Minibinder variants against a Methanomicrobiales thioredoxin

The target was thiol reductase thioredoxin from Methanomicrobiales.

Target sequence: MDETTIVEDLTDSTWETRIERGELPSIVMFHSPTCPFCKQIEPYFRDFSGEYAGRILFARLDVSTNPWTVERYAVRQTPTFKFFCSGKPVQELVGAAFPALLKKNIDEFLKHGEGCARSSSEIDYEITGYA

Starting binder sequence: QYNVKEIFKYYPQYSPKEMAIIMAKDLLDYGVPFSKEDIEFLMYVLRNSDFDDEAKEIYKRLEEKLKQQ

The predicted pose of the binder on its target:
Amino acid sequence: MDETTIVEDLTDSTWETRIERGELPSIVMFHSPTCPFCKQIEPYFRDFSGEYAGRILFARLDVSTNPWTVERYAVRQTPTFKFFCSGKPVQELVGAAFPALLKKNIDEFLKHGEGCARSSSEIDYEITGYA
Amino acid sequence: QYNVKEIFKYYPQYSPKEMAIIMAKDLLDYGVPFSKEDIEFLMYVLRNSDFDDEAKEIYKRLEEKLKQQ
């Protein structure tokens, strides 16, 4: 029922449906309970989820309990933010991220991924073919 | 705590000036707590790069924050 700011908690079992088969572009924070920078960035990540609500799916995945996804995407440190368009990773921000840098990366991602966030009309960029 | 100098190493794609502006905004716009030493380092980087109007404005704002520490 609380809808203003939504950061979805993903697991290995929900990843495919929510990220790979999702219709919206998405940003996933790979985090852990022992990561101080993760705890520091999380309130800002939640604020951004409200700012971009309906345009970008914001999610997080606990690396300590979801080893399959961590291995699949070669996540080596937390926080790591991975940005997905049409289920494919197109951007990442690795390590001690701060809200201003994260915001800069989200805005760049949205400009590039705007075709991913549009309706099913034929305005798609060839994102996988675009170097 | 943060070690601002070490953070610069994570993002070599940004110039020192760009990185200093970004991290200054973390304090000034988002309230990320930085130590006096970290604030002074950001001010040093800004002053010792292209010290244009944007950098000068941010420098002044950091200076005010330093007084309140």

All structures and binding outcomes here were computed, not measured.

1. Y14Q/P33Y was predicted to make a far looser binder than the starting design. The binder's loop residue Y14 had rested against target L101 and K104, while P33, in another loop, had no consistent contact. The variant could not be placed reliably and was dropped. Losing the Y14 ring may have mattered, but neither mutation was tried alone.

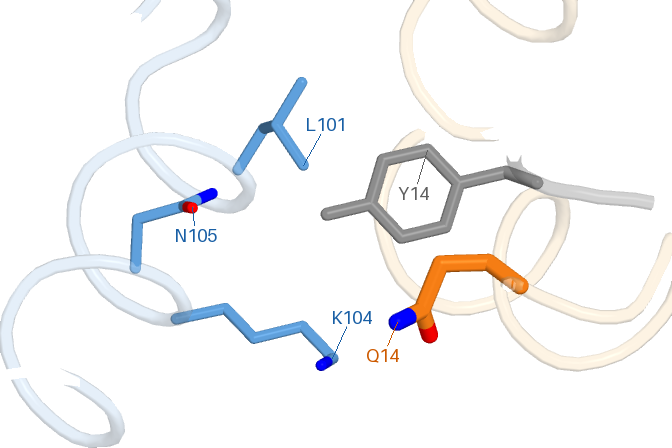
Y14Q, with the old side chain in gray, the new one in orange, and target L101, K104 and N105 in blue. These views use one predicted model apiece and draw its polar contacts as dashes; a bond that most other predictions lack is treated as absent in the text.

2. Under I7W/Y14Q, predicted binding was far worse, so the starting design stayed. I7, in the binder's first helix, had touched target F98, and the variant had no dependable bound structure. The recurrence of Y14Q cast suspicion on that mutation, although the bulky tryptophan could also have crowded F98.

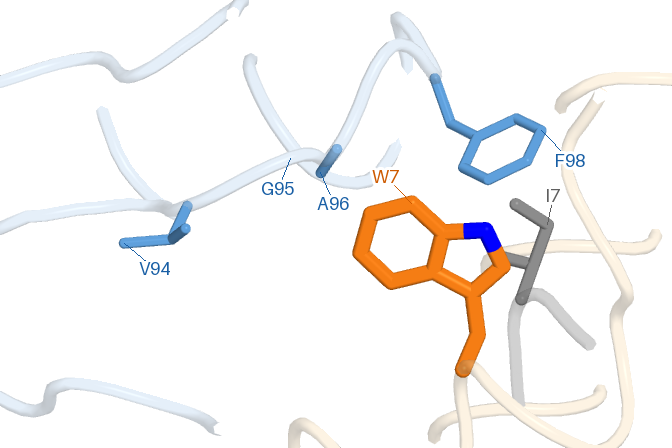
I7W beside target V94, G95, A96 and F98.

3. I22V/V32I seemed to enhance predicted affinity greatly, and both mutations were carried forward. In the binder's second helix, V22 kept contact with target A100 and L101 but left K104. Loop residue I32 stayed against target P99 but left Y44. Elsewhere, binder Y2 lost its packing and hydrogen bond with target Q40, and the binder's Y30 backbone lost its hydrogen bond to Y44. These losses did not explain the gain, and neither mutation could be credited alone.

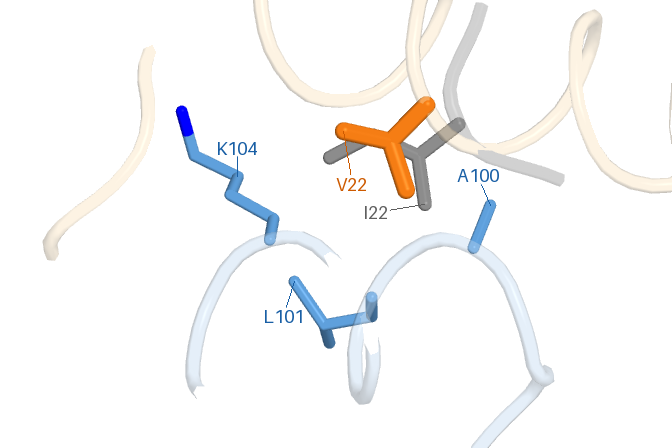
I22V with target A100, L101 and K104.

4. The Y11I variant was expected to bind far less tightly than the best design so far. Loop residue Y11 had lain against target L93 and L101 and hydrogen-bonded to the backbone of target V94. Isoleucine, shorter and without a hydroxyl, kept only L93. New packing between binder I7 and target A96 apparently did not compensate.

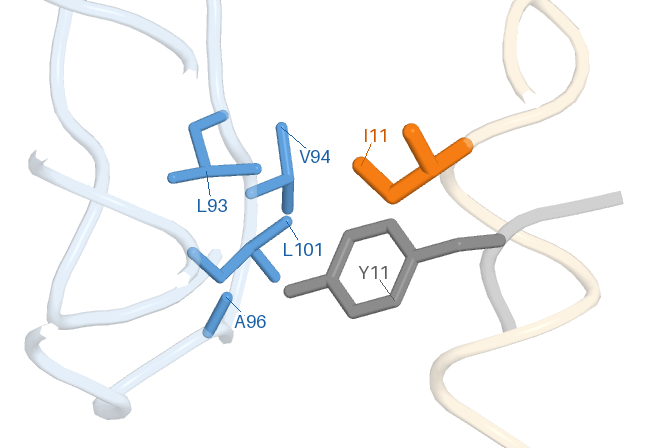
Y11I among target L93, V94, A96 and L101.

5. F41E was predicted to make a tighter binder than the best design so far, and was kept. Neither side chain at this position in the third helix touched the target consistently, so direct contacts offered no explanation.

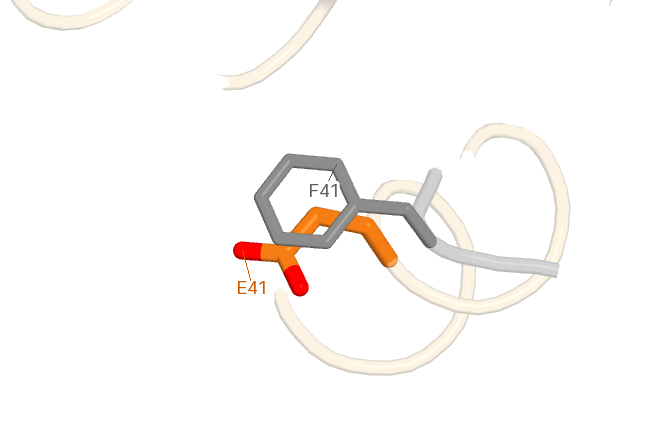
F41E, with no target residue near enough to draw.

6. Under V22D, modelled binding was much worse. Binder V22 had sat against target A100 and L101, and no convincing complex emerged with aspartate. Burying a charge against those nonpolar side chains was probably costly.

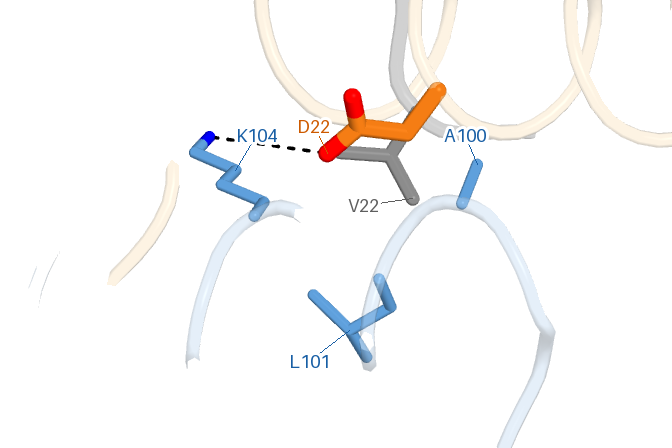
V22D facing target A100, L101 and K104.

7. Y2I seemed to diminish predicted affinity sharply. Y2, in the binder's N-terminal loop, had leaned on target F98, which isoleucine only grazed. Binder Y11 also lost its packing with target L93 and its hydrogen bond to V94, and binder D26 lost its packing with target A100. The aromatic ring may therefore have helped seat the wider interface.

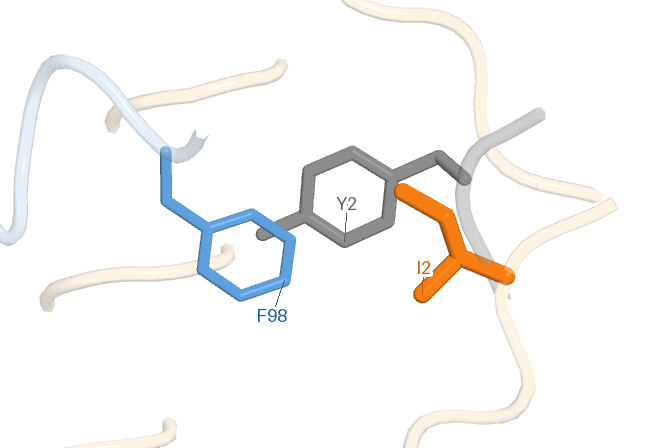
Y2I next to target F98.

8. The Y11F variant was expected to bind much more weakly than the best design so far. Without the hydroxyl, the residue lost its hydrogen bonds to the backbone of target V94 and A96, and its ring exchanged target L93 and L101 for A96 and F98. Binder Y2 gained a hydrogen bond to the target's A97 backbone, but binder E18 lost its salt bridge to target K104, and binder D26 its packing with target A100. The hydroxyl appeared to anchor the ring.

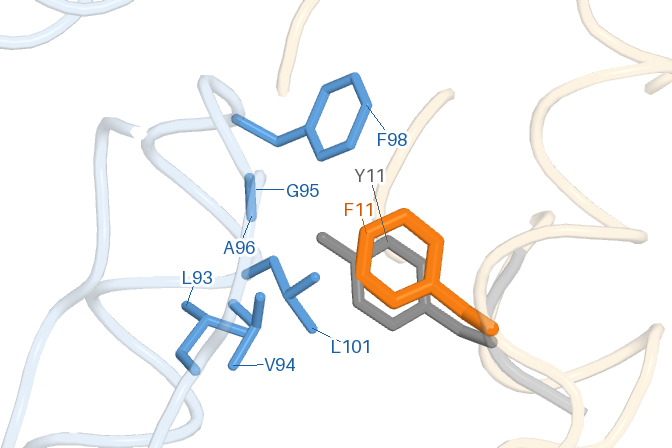
Y11F with target L93, V94, A96, F98 and L101.

9. D26L was predicted to make a far looser binder. D26, in the second helix, had nestled against target A100 and hydrogen-bonded to its backbone. A leucine side chain cannot make that bond, which may be why the variant found no well-defined position on the target.

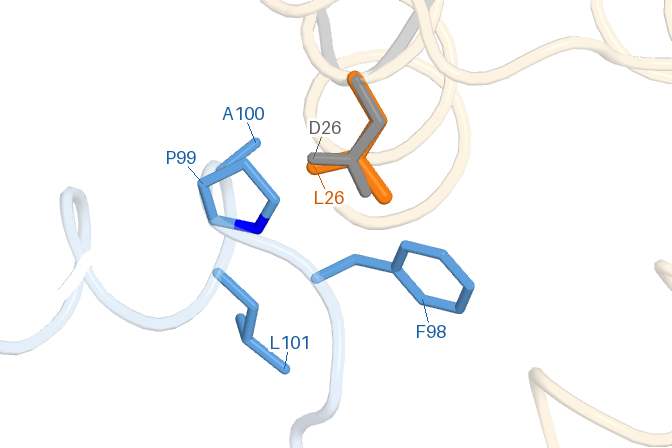
D26L laid onto the earlier design's pose, near target F98, P99, A100 and L101.

10. Under D26E, computed binding was far worse. Glutamate kept the charge and the contacts with target A100, while adding a hydrogen bond to the target's L101 backbone and packing against its F98 and P99. These contacts did not account for the result, though the longer side chain may have fitted only with strain.

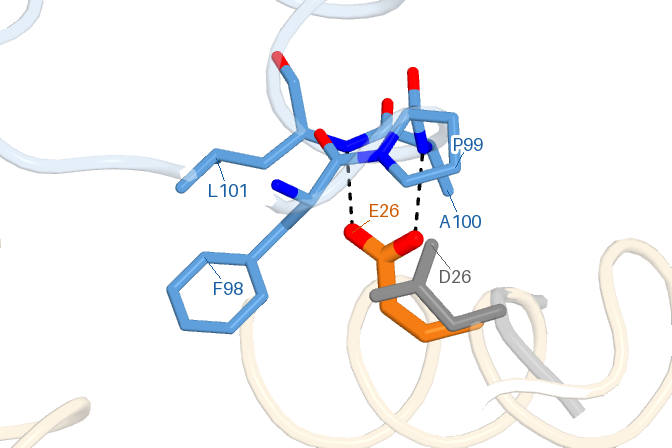
D26E alongside target F98, P99, A100 and L101.

11. Y11R seemed to reduce predicted affinity greatly. Arginine still reached target L101 and hydrogen-bonded to the V94 backbone, but lost the packing with target L93 and the bond to A96. The salt bridge from binder E18 to target K104 also disappeared. A flexible, charged donor was apparently a poor substitute for a hydroxyl on a rigid ring.

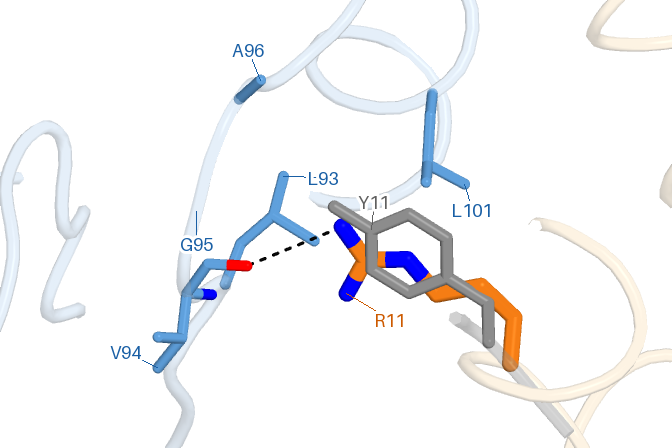
Y11R near target L93, V94, G95, A96 and L101.

12. The I32Y variant was expected to bind far less tightly than the best design so far, in which binder I32 touched target F98. With tyrosine, the binder's placement was uncertain. The larger ring may not have fitted a spot that had accommodated valine and isoleucine.

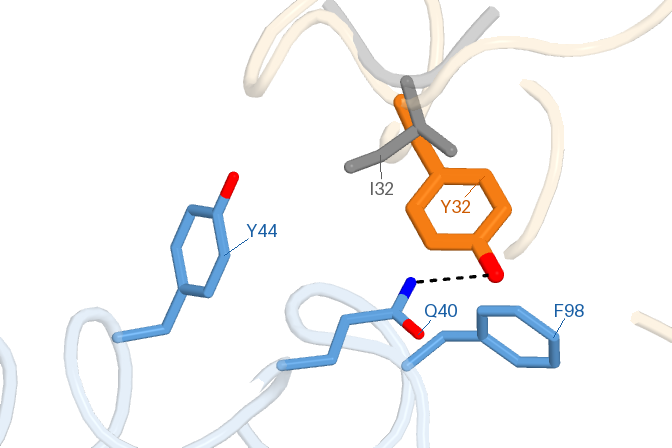
I32Y with target Q40, Y44 and F98.

13. D26V/Y30M was predicted to make a much looser binder. In the second helix, D26 had hydrogen-bonded to the backbone of target A100, and Y30 had covered target Y44, P99 and A100. No reliable complex was obtained. Given the other mutations at position 26, losing aspartate might have been enough, so the effect of Y30M remained unknown.

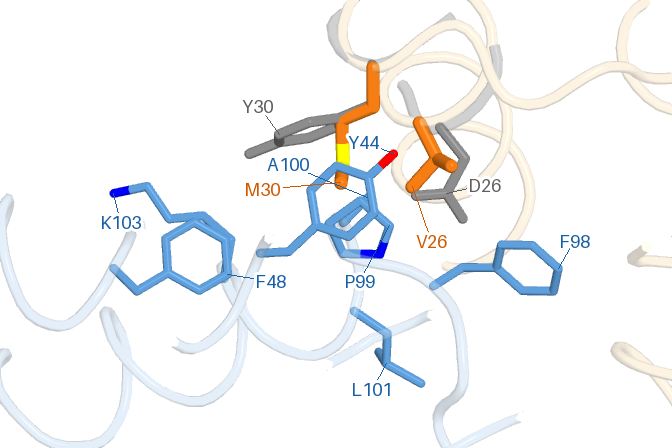
D26V/Y30M laid onto the earlier design's pose, with target residues including Y44, F48, P99 and A100.

14. Under D38N, predicted binding was better, and the mutation was carried forward. It removed a negative charge from the binder's third helix, but neither residue made lasting contact with the target, leaving the gain unexplained.

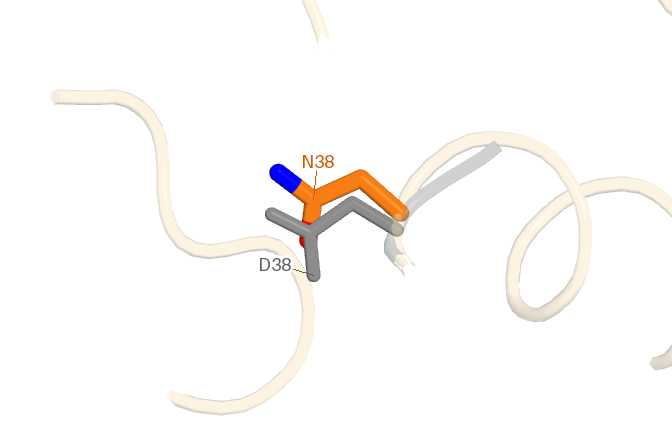
D38N, with no target residue close enough to show.

15. D26L/I32V seemed to diminish modelled affinity severely. Binder D26 had held the backbone of target A100, and binder I32 had met target F98 and P99. The variant had no clear binding mode. D26L alone had already had that effect, so the return to valine could not be blamed.

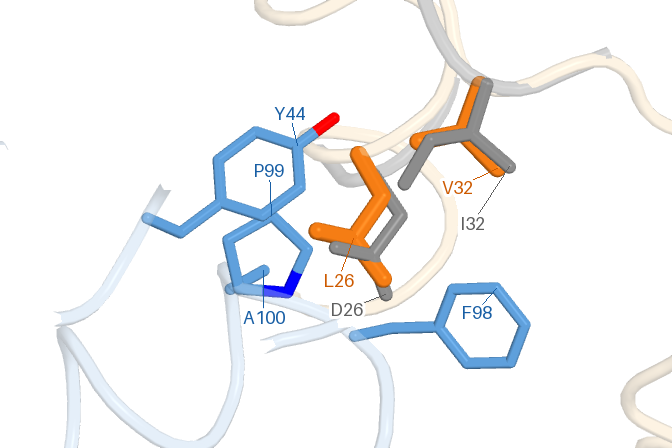
D26L/I32V laid onto the earlier design's pose, beside target Y44, F98, P99 and A100.

16. The M19Q variant was expected to bind far less tightly than the best design so far. M19, in the second helix, had pressed against target L101, whereas glutamine made no stable contact. Binder D26 gained packing with target F98, but binder Y11 lost its hydrogen bond to the target's V94 backbone. The polar amide probably suited the leucine surface less well than methionine did.

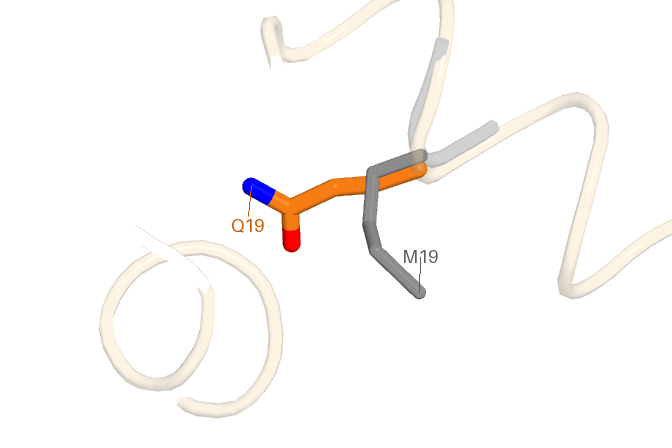
M19Q, with the old binder laid onto the new pose and no target residue near enough to draw.

The best design overall carried I22V/V32I/D38N/F41E. Its interface was modelled with confidence, and it was predicted to bind far better than the starting design.

Final binder sequence: QYNVKEIFKYYPQYSPKEMAIVMAKDLLDYGIPFSKENIEELMYVLRNSDFDDEAKEIYKRLEEKLKQQ

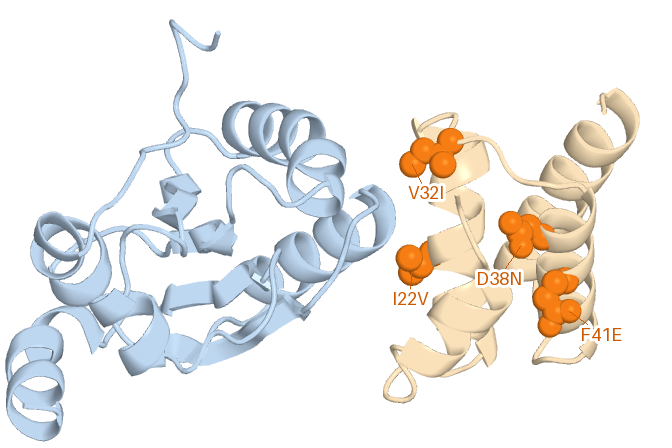
The final complex, with the target in pale blue, the binder in pale orange, and side chains that differ from the start as orange spheres.

The predictions favored a binder that covered the target's nonpolar stretch from F98 to L101 and hydrogen-bonded to the backbone in and beside it. Binder position 11 needed tyrosine, apparently for both its packing against target L93 and L101 and its bonds to V94 and A96. Isoleucine, phenylalanine and arginine all fared far worse. Position 26 needed aspartate at the target's A100 backbone, and even glutamate was no substitute.

Around these anchors, the predictions favored tyrosine at binder position 2 against target F98, methionine at 19 against target L101, and the branched nonpolar pair of valine at 22 and isoleucine at 32. Binder Y14 and Y30 also lined the interface but were never mutated alone. The hydrogen bond from binder Y10 to target Q77 and the salt bridge from binder E18 to target K104 were not tested directly. Away from the interface, binder N38 and E41 were preferred for unclear reasons. The mutations to avoid were those that put polar or charged groups against target L101, added a bulky ring at binder position 32, or altered either anchor, however conservatively.